The target is a bacterial DUF4359 domain-containing protein.

Target sequence: MESSWLPPRFSLGKMSFLATFGATSFACLGAAMAITNPTPAAYSRYATHQLTQYAQSNICAEAPTAFGLKEECRSLLKSNQPEIQSFIMSHTDRRNFFFFSVYTTDLAIASFLPSYQLQTIGLFQGFYVVRMEQ

Starting binder: SPIEEFYSQILLLLLLIHLAKNGNVSPKSVGVLAIVAEKYFGDPEKAKEFVKEYIKKLKKKKKIDEDTEEELEAIVDEVVDEAEEERKKKKKN

Predicted starting complex, target first:
């Protein structure tokens, strides 16, 4: 009896179910992206970690064994973590697109050095460098 | 690589800022500055020139005397030369 007042569109009902399933899946995807959109604090920790890893592996480790430079390099790096993080935060602008964010770090601050611009997308709690300009 | 140039530039700037805030410019900190500069420029001679110019600016601002300037410039040469010798040995292996 309840089906007698329904239109003869059970195939449209299947189409409506598929449309609802698709819309619900898309909404769940959007909610997941919004919840996992990384914060500026998360970016600063990520960027500080990347810089620290680079410095340890490519500068401190390659410093001459003589003169105690390896140890001094590592010590300066460890003791200045807040300053590194503060520097990155102060030169980075966040554009929040609700489902993801774009972090732009700009080093056009010294006339004796070339300017650099780095763009990093924050998405699903991850960070992905997408553009580097000089 | 462009990302490595970016990281090394940040490290160079941060170290220069650190040294400017601290009045004590030590031989070890100048040595580290030379190594960061060498990585940034990719050229030992450009790195030496850069760090020595910084040291001369410190003397010009009377933050160090001439004897200290000469000592630090010699340290820059020794550090960069030693780094290059170690790099060449690693390439032969």
């Amino acid at each position: 009896m309840e089906s007698s007042w329904l239109p003869p569109r059970f195939s449209l009902g299947k189409m409506s179910f598929l449309a609802t399933f698709g819309a619900t899946s898309f909404a769940c995807l959007g909610a997941a992206m919004a919840i996992t959109n990384p914060t500026p604090a998360a970016y600063s920790r990520y960027a500080t970690h990347q810089l620290t890893q680079y410095a340890q592996s490519n500068i401190c480790a390659e410093a001459p064994t003589a003169f105690g430079l390896k140890e001094e390099c590592r010590s300066l790096l460890k003791s200045n973590q807040p300053e590194i993080q503060s520097f990155i935060m102060s030169h980075t602008d966040r554009r929040n697109f609700f489902f993801f964010s774009v972090y732009t770090t700009d080093l056009a601050i010294a006339s004796f050095l070339p300017s650099y611009q780095l763009q990093t997308i924050g998405l699903f709690q991850g960070f992905y460098v997408v553009r580097m300009e000089q | 690589s462009p990302i490595e140039e970016f990281y090394s530039q940040i490290l160079l700037l941060l170290l220069l800022i650190h040294l400017a805030k601290n009045g004590n410019v030590s031989p070890k900190s100048v040595g580290v500055l030379a190594i960061v500069a060498e990585k940034y420029f990719g050229d030992p001679e450009k790195a030496k020139e850069f760090v020595k110019e910084y040291i001369k600016k410190l003397k010009k601002k009377k933050k160090i005397d001439e004897d200290t300037e000469e000592e630090l410039e010699a340290i820059v040469d020794e550090v960069v030369d030693e780094a290059e010798e170690e790099r060449k040995k690693k390439k032969k292996n």

All structures and all effects of sequence changes described here are computed predictions, not measurements.

Problem: Would you expect G31D, in the binder's second helix, to loosen its hold on the target?

Solution: Yes, the predicted hold is far looser. G31 only grazes target L69, and with aspartate the binder has no reliable modelled placement. A charged side chain may fit poorly so near a leucine. The starting design stays.

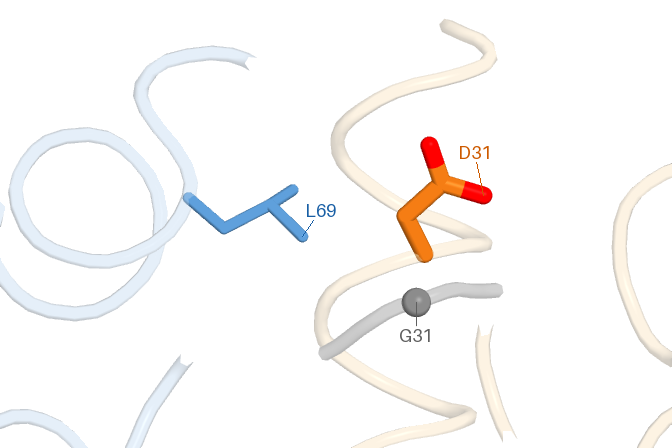
G31D beside target L69, with the old side chain gray, the new one orange and target residues blue. Here and below, any dashes link polar atoms that lie close in one sampled model; a bond that most other predictions lack is treated as absent in the text.

Problem: Does Q9D, in the first helix, confer improved recognition of the target?

Solution: No, predicted recognition worsens sharply. Q9 lies against target L107, L113 and Y116 and hydrogen-bonds to the P114 backbone. Aspartate reaches only Y116, taking over a hydrogen bond that binder E5 loses. It is probably too short and too charged for this greasy patch, and is dropped.

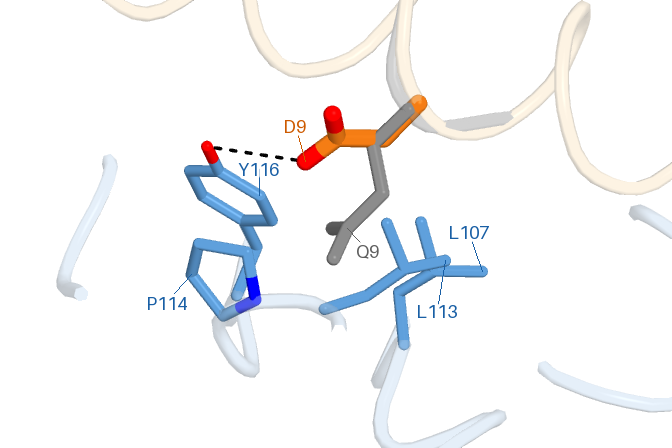
Q9D with target L107, L113, P114 and Y116.

Problem: What's the verdict on Q9H with K28R?

Solution: Neutral: predicted binding is about the same, so neither swap is kept. Unlike aspartate, histidine preserves glutamine's contacts, including the bond to the target's P114 backbone. In the second helix, R28 stays against target E72 and adds a hydrogen bond to the F67 backbone.

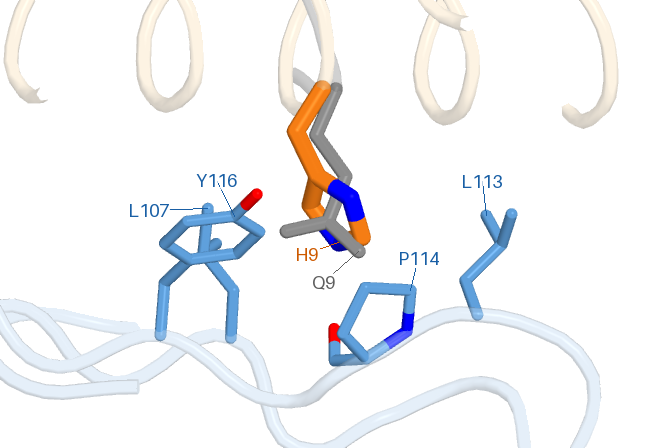
Q9H with target L107, L113, P114 and Y116.

Problem: Would you expect E5R to loosen the hold?

Solution: No, the modelled hold is essentially unchanged. Glutamate and arginine both rest on target Y116 and hydrogen-bond to it, which suggests that the sign of the charge matters little here. E5 stays.

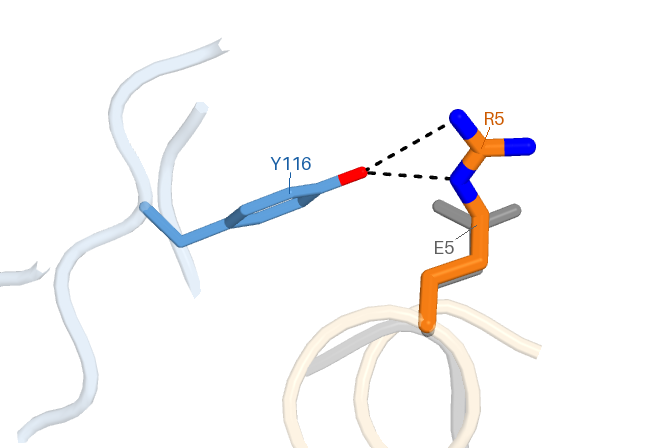
E5R beside target Y116.

Problem: Does H18W improve recognition?

Solution: No, predicted recognition is unaffected. Like histidine, tryptophan touches target L76 and hydrogen-bonds to N80. Both offer a ring with an NH group, and the extra bulk finds no new partner, so H18 remains.

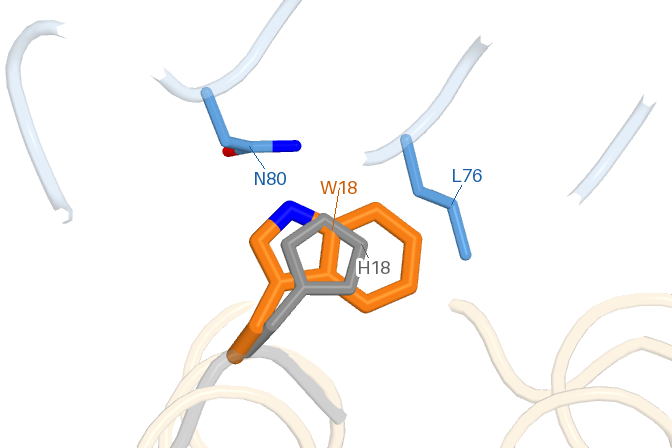
H18W with target L76 and N80.

Problem: What's the verdict on S8L with V36W?

Solution: Unfavourable, with weaker predicted binding. S8 merely brushes target Y54, while leucine meets both Y54 and I59. In the second helix, W36 keeps valine's contact with target I59 and adds C73 and L77. Yet binder I3 loses target L118, and binder L11 loses Y54. The added bulk may disturb the first helix's seating, though neither swap can be blamed alone. Both are discarded.

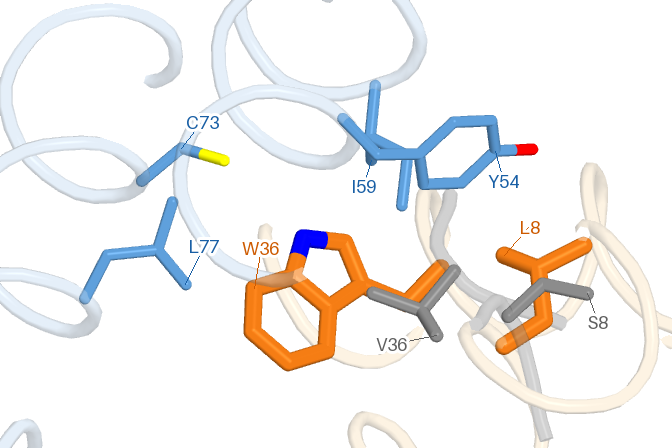
V36W and S8L with target Y54, I59, C73 and L77.

Problem: Would you expect L13M with K39L to loosen the hold?

Solution: No, the computed hold is much the same, and the pair is set aside. Methionine keeps leucine's contacts with target F87, I109 and L113. L39 gives up lysine's salt bridge to target E62 and lies against Y54 and I59. Binder K90 now pairs with E62, perhaps compensating.

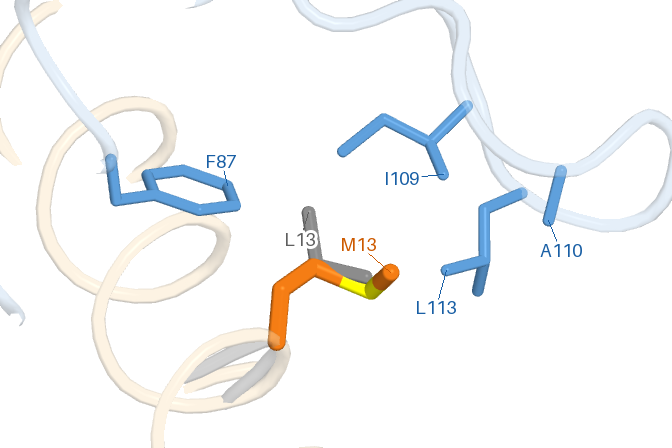
L13M with target F87, I109, A110 and L113.

Problem: Does E82Q, in the fourth helix, improve recognition?

Solution: No, modelled recognition hardly changes. Glutamine keeps target P64 but lets go of F67, which binder E78 picks up. The charge seems dispensable, but removing it gains nothing, so E82 stays.

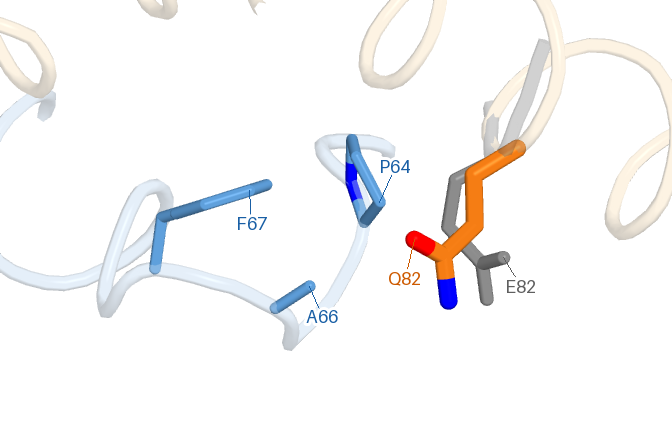
E82Q near target P64, A66 and F67.

Problem: What's the verdict on E4I with F6Q?

Solution: Strongly unfavourable: predicted binding is much weaker, and both swaps are dropped. I4 touches target Y54 just as glutamate does. F6, however, nestles among target T105, L107, Y116, L118 and M132, and glutamine keeps only M132. The binder shifts, and its I3 and E5 lose contacts too. Removing the nonpolar ring is the likelier cause, although the swaps are not tested separately.

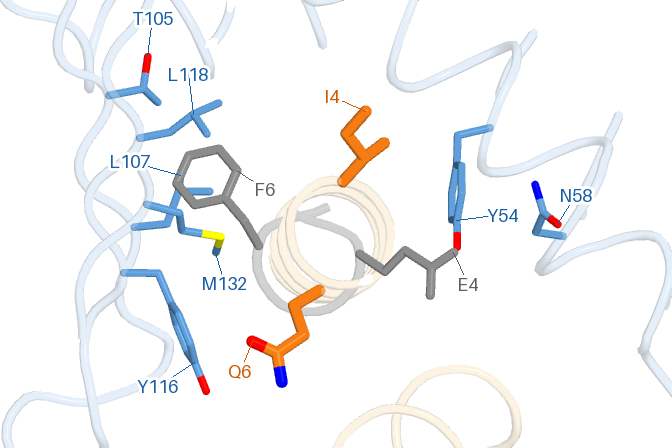
F6Q and E4I with target Y54, T105, L107, Y116, L118 and M132.

Problem: Would you expect K28R by itself to loosen the hold?

Solution: No, the predicted hold is about the same. Arginine again keeps lysine's contact with target E72 and bonds to the F67 backbone, while binder E82 loses F67. An extra hydrogen bond need not bring a net gain, and K28 stays.

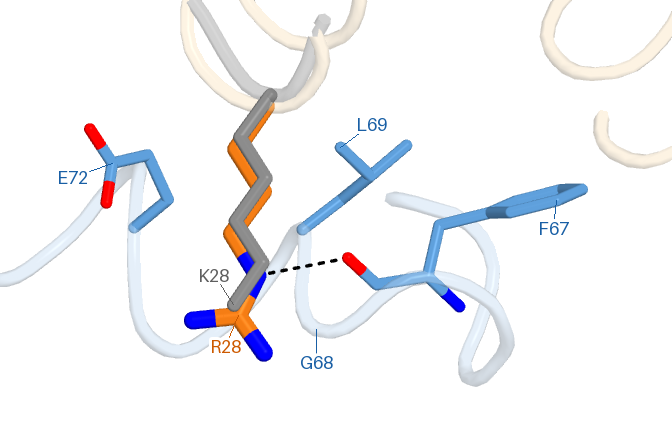
K28R near target F67, G68, L69 and E72.

Problem: Does L13I with Y40L improve recognition?

Solution: Yes, predicted recognition improves, and this becomes the best design so far. Isoleucine meets the same target residues as leucine, F87, I109 and L113, while L40 only skims L113, which tyrosine leans on. Elsewhere, binder S8 gains a hydrogen bond to target Y54, and binder K39 gains one to the N58 backbone. The helices may settle better, but the contacts do not reveal which swap is responsible.

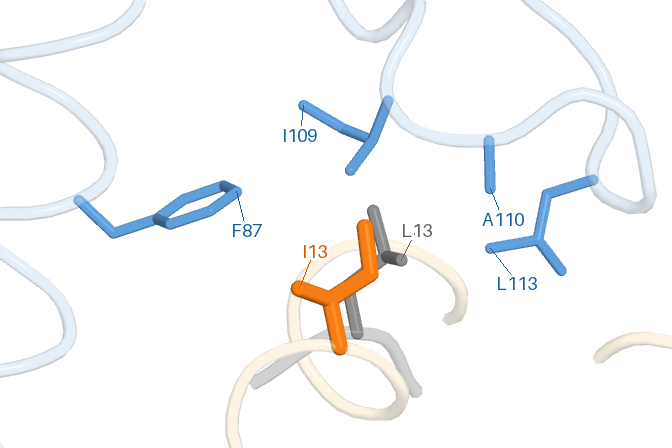
L13I with target F87, I109, A110 and L113.

Problem: What's the verdict on S8Y with A37M?

Solution: Unfavourable, with far weaker predicted binding than the best design so far. Y8 trades serine's hydrogen bond to target Y54 for contact with I59. A37 has no steady partner, and methionine scarcely reaches target F112. Binder L11 moves from target L51 and A55 to I59, and binder I3 loses L118. As with S8L, crowding at position 8 is plausible, but a second swap again clouds the cause. Neither is kept.

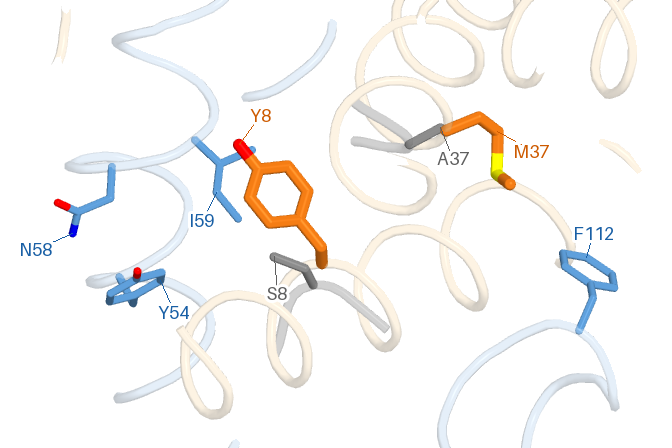
S8Y and A37M with target Y54, N58, I59 and F112.

Problem: Would you expect E5D with I10N to loosen the hold?

Solution: Yes, the modelled hold loosens greatly, and the pair is dropped. D5 preserves glutamate's contact and hydrogen bond with target Y116. I10 sits among target L51, F87 and L107, and asparagine loses F87. Putting a polar amide in such oily surroundings is probably the larger cost, though this round does not isolate it.

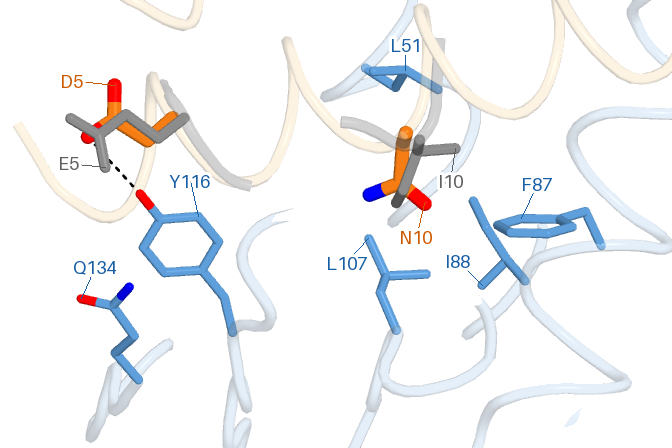
I10N and E5D with target L51, F87, I88, L107 and Y116.

Problem: Does L14V improve recognition?

Solution: Yes, computed recognition improves, and the swap joins L13I and Y40L in the best design so far. Valine keeps leucine's contacts with target I84 and F87 and adds N80 and E83. Binder I10 now reaches target I88, and binder L15 reaches L76, although binder L11 loses L51 and A55. The smaller side chain may let the first helix sit closer.

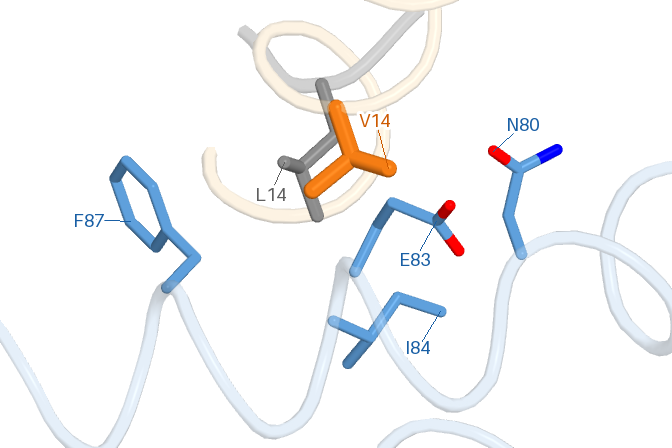
L14V with target N80, E83, I84 and F87.

Problem: What's the verdict on F6M?

Solution: Neutral. Predicted binding matches the best design so far, so F6 stays. Methionine loses target T105 but still reaches L107, Y116, L118 and M132. Set beside the glutamine variant, this suggests that the site needs nonpolar bulk more than an aromatic ring.

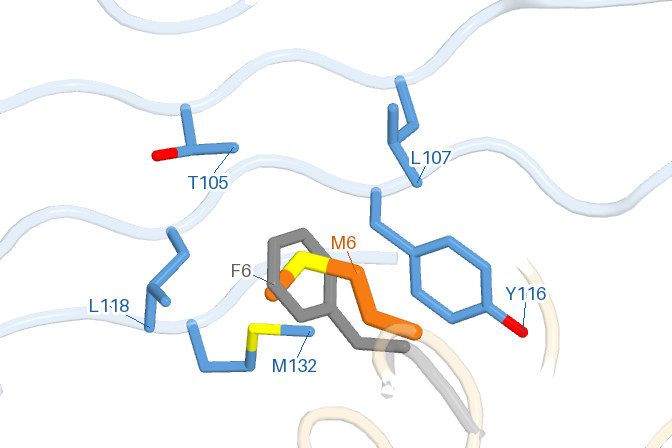
F6M with target T105, L107, Y116, L118 and M132.

Problem: Would you expect E78L, in the fourth helix, to loosen the hold?

Solution: No, the predicted hold is essentially unchanged. Leucine settles against target F67, which glutamate hardly touches, and binder E82 also gains that contact. The ring suits a nonpolar neighbour, but this patch seems to contribute little. The swap is not kept.

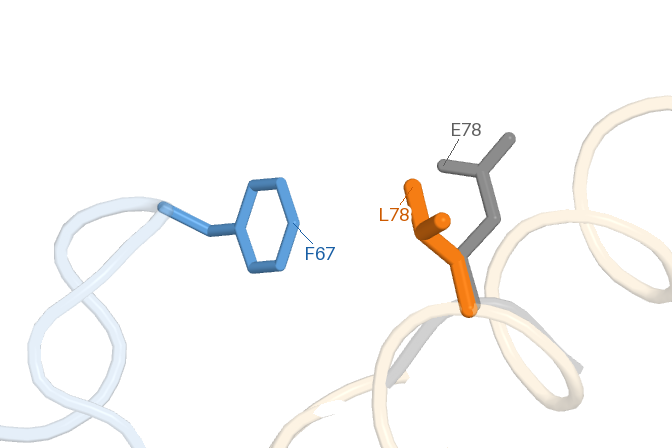
E78L beside target F67.

Problem: Does P2T, at the start of the first helix, improve recognition?

Solution: No, modelled recognition is unaffected. Threonine keeps proline's contact with target M132 and adds Y116, perhaps too near the edge of the interface to matter. P2 stays.

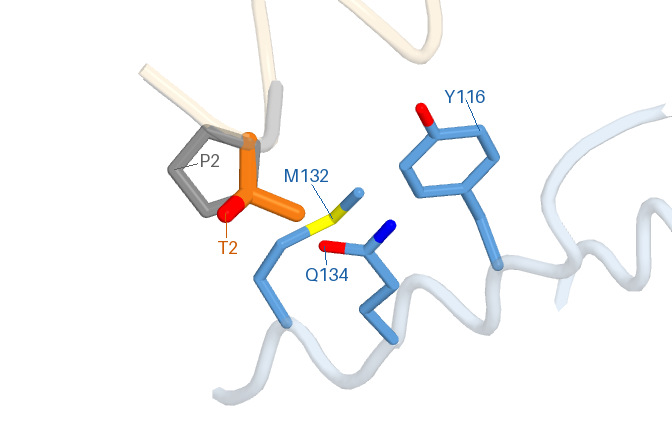
P2T with target Y116, M132 and Q134.

The best design overall carries L13I, L14V and Y40L. It is predicted to bind better than the start, with a confidently modelled interface.

Final binder: SPIEEFYSQILLIVLLIHLAKNGNVSPKSVGVLAIVAEKLFGDPEKAKEFVKEYIKKLKKKKKIDEDTEEELEAIVDEVVDEAEEERKKKKKN

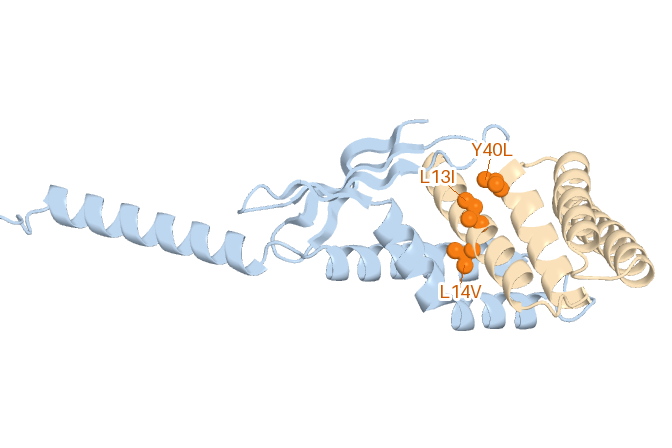
The final complex, with the target pale blue, the binder pale orange and the side chains that differ from the start as orange spheres.

What does this target want from a binder? The predictions favour a first helix that presents a nonpolar face. Position 6 suits phenylalanine or methionine against target L107, Y116, L118 and M132. Isoleucine at 10 and 13 and a compact valine at 14 surround target F87. Position 9 suits glutamine or histidine, which can touch the target's leucines while bonding to its P114 backbone, and a small serine at 8 bonds to target Y54.

The second and fourth helices add support, with binder V32 against target C73 and L76, K39 paired with target E62, and V79 against target F67 and L69. Leucine at 40 comes with the improved design, though its own share is unknown. Binder positions 2, 5, 18, 28, 78 and 82 tolerate the swaps tried singly there, without predicted gain.

The predictions argue against aspartate at binder positions 9 and 31. Less certainly, because these swaps come in pairs, they also disfavour polar residues at 6 and 10 and bulky ones at 8 and 36.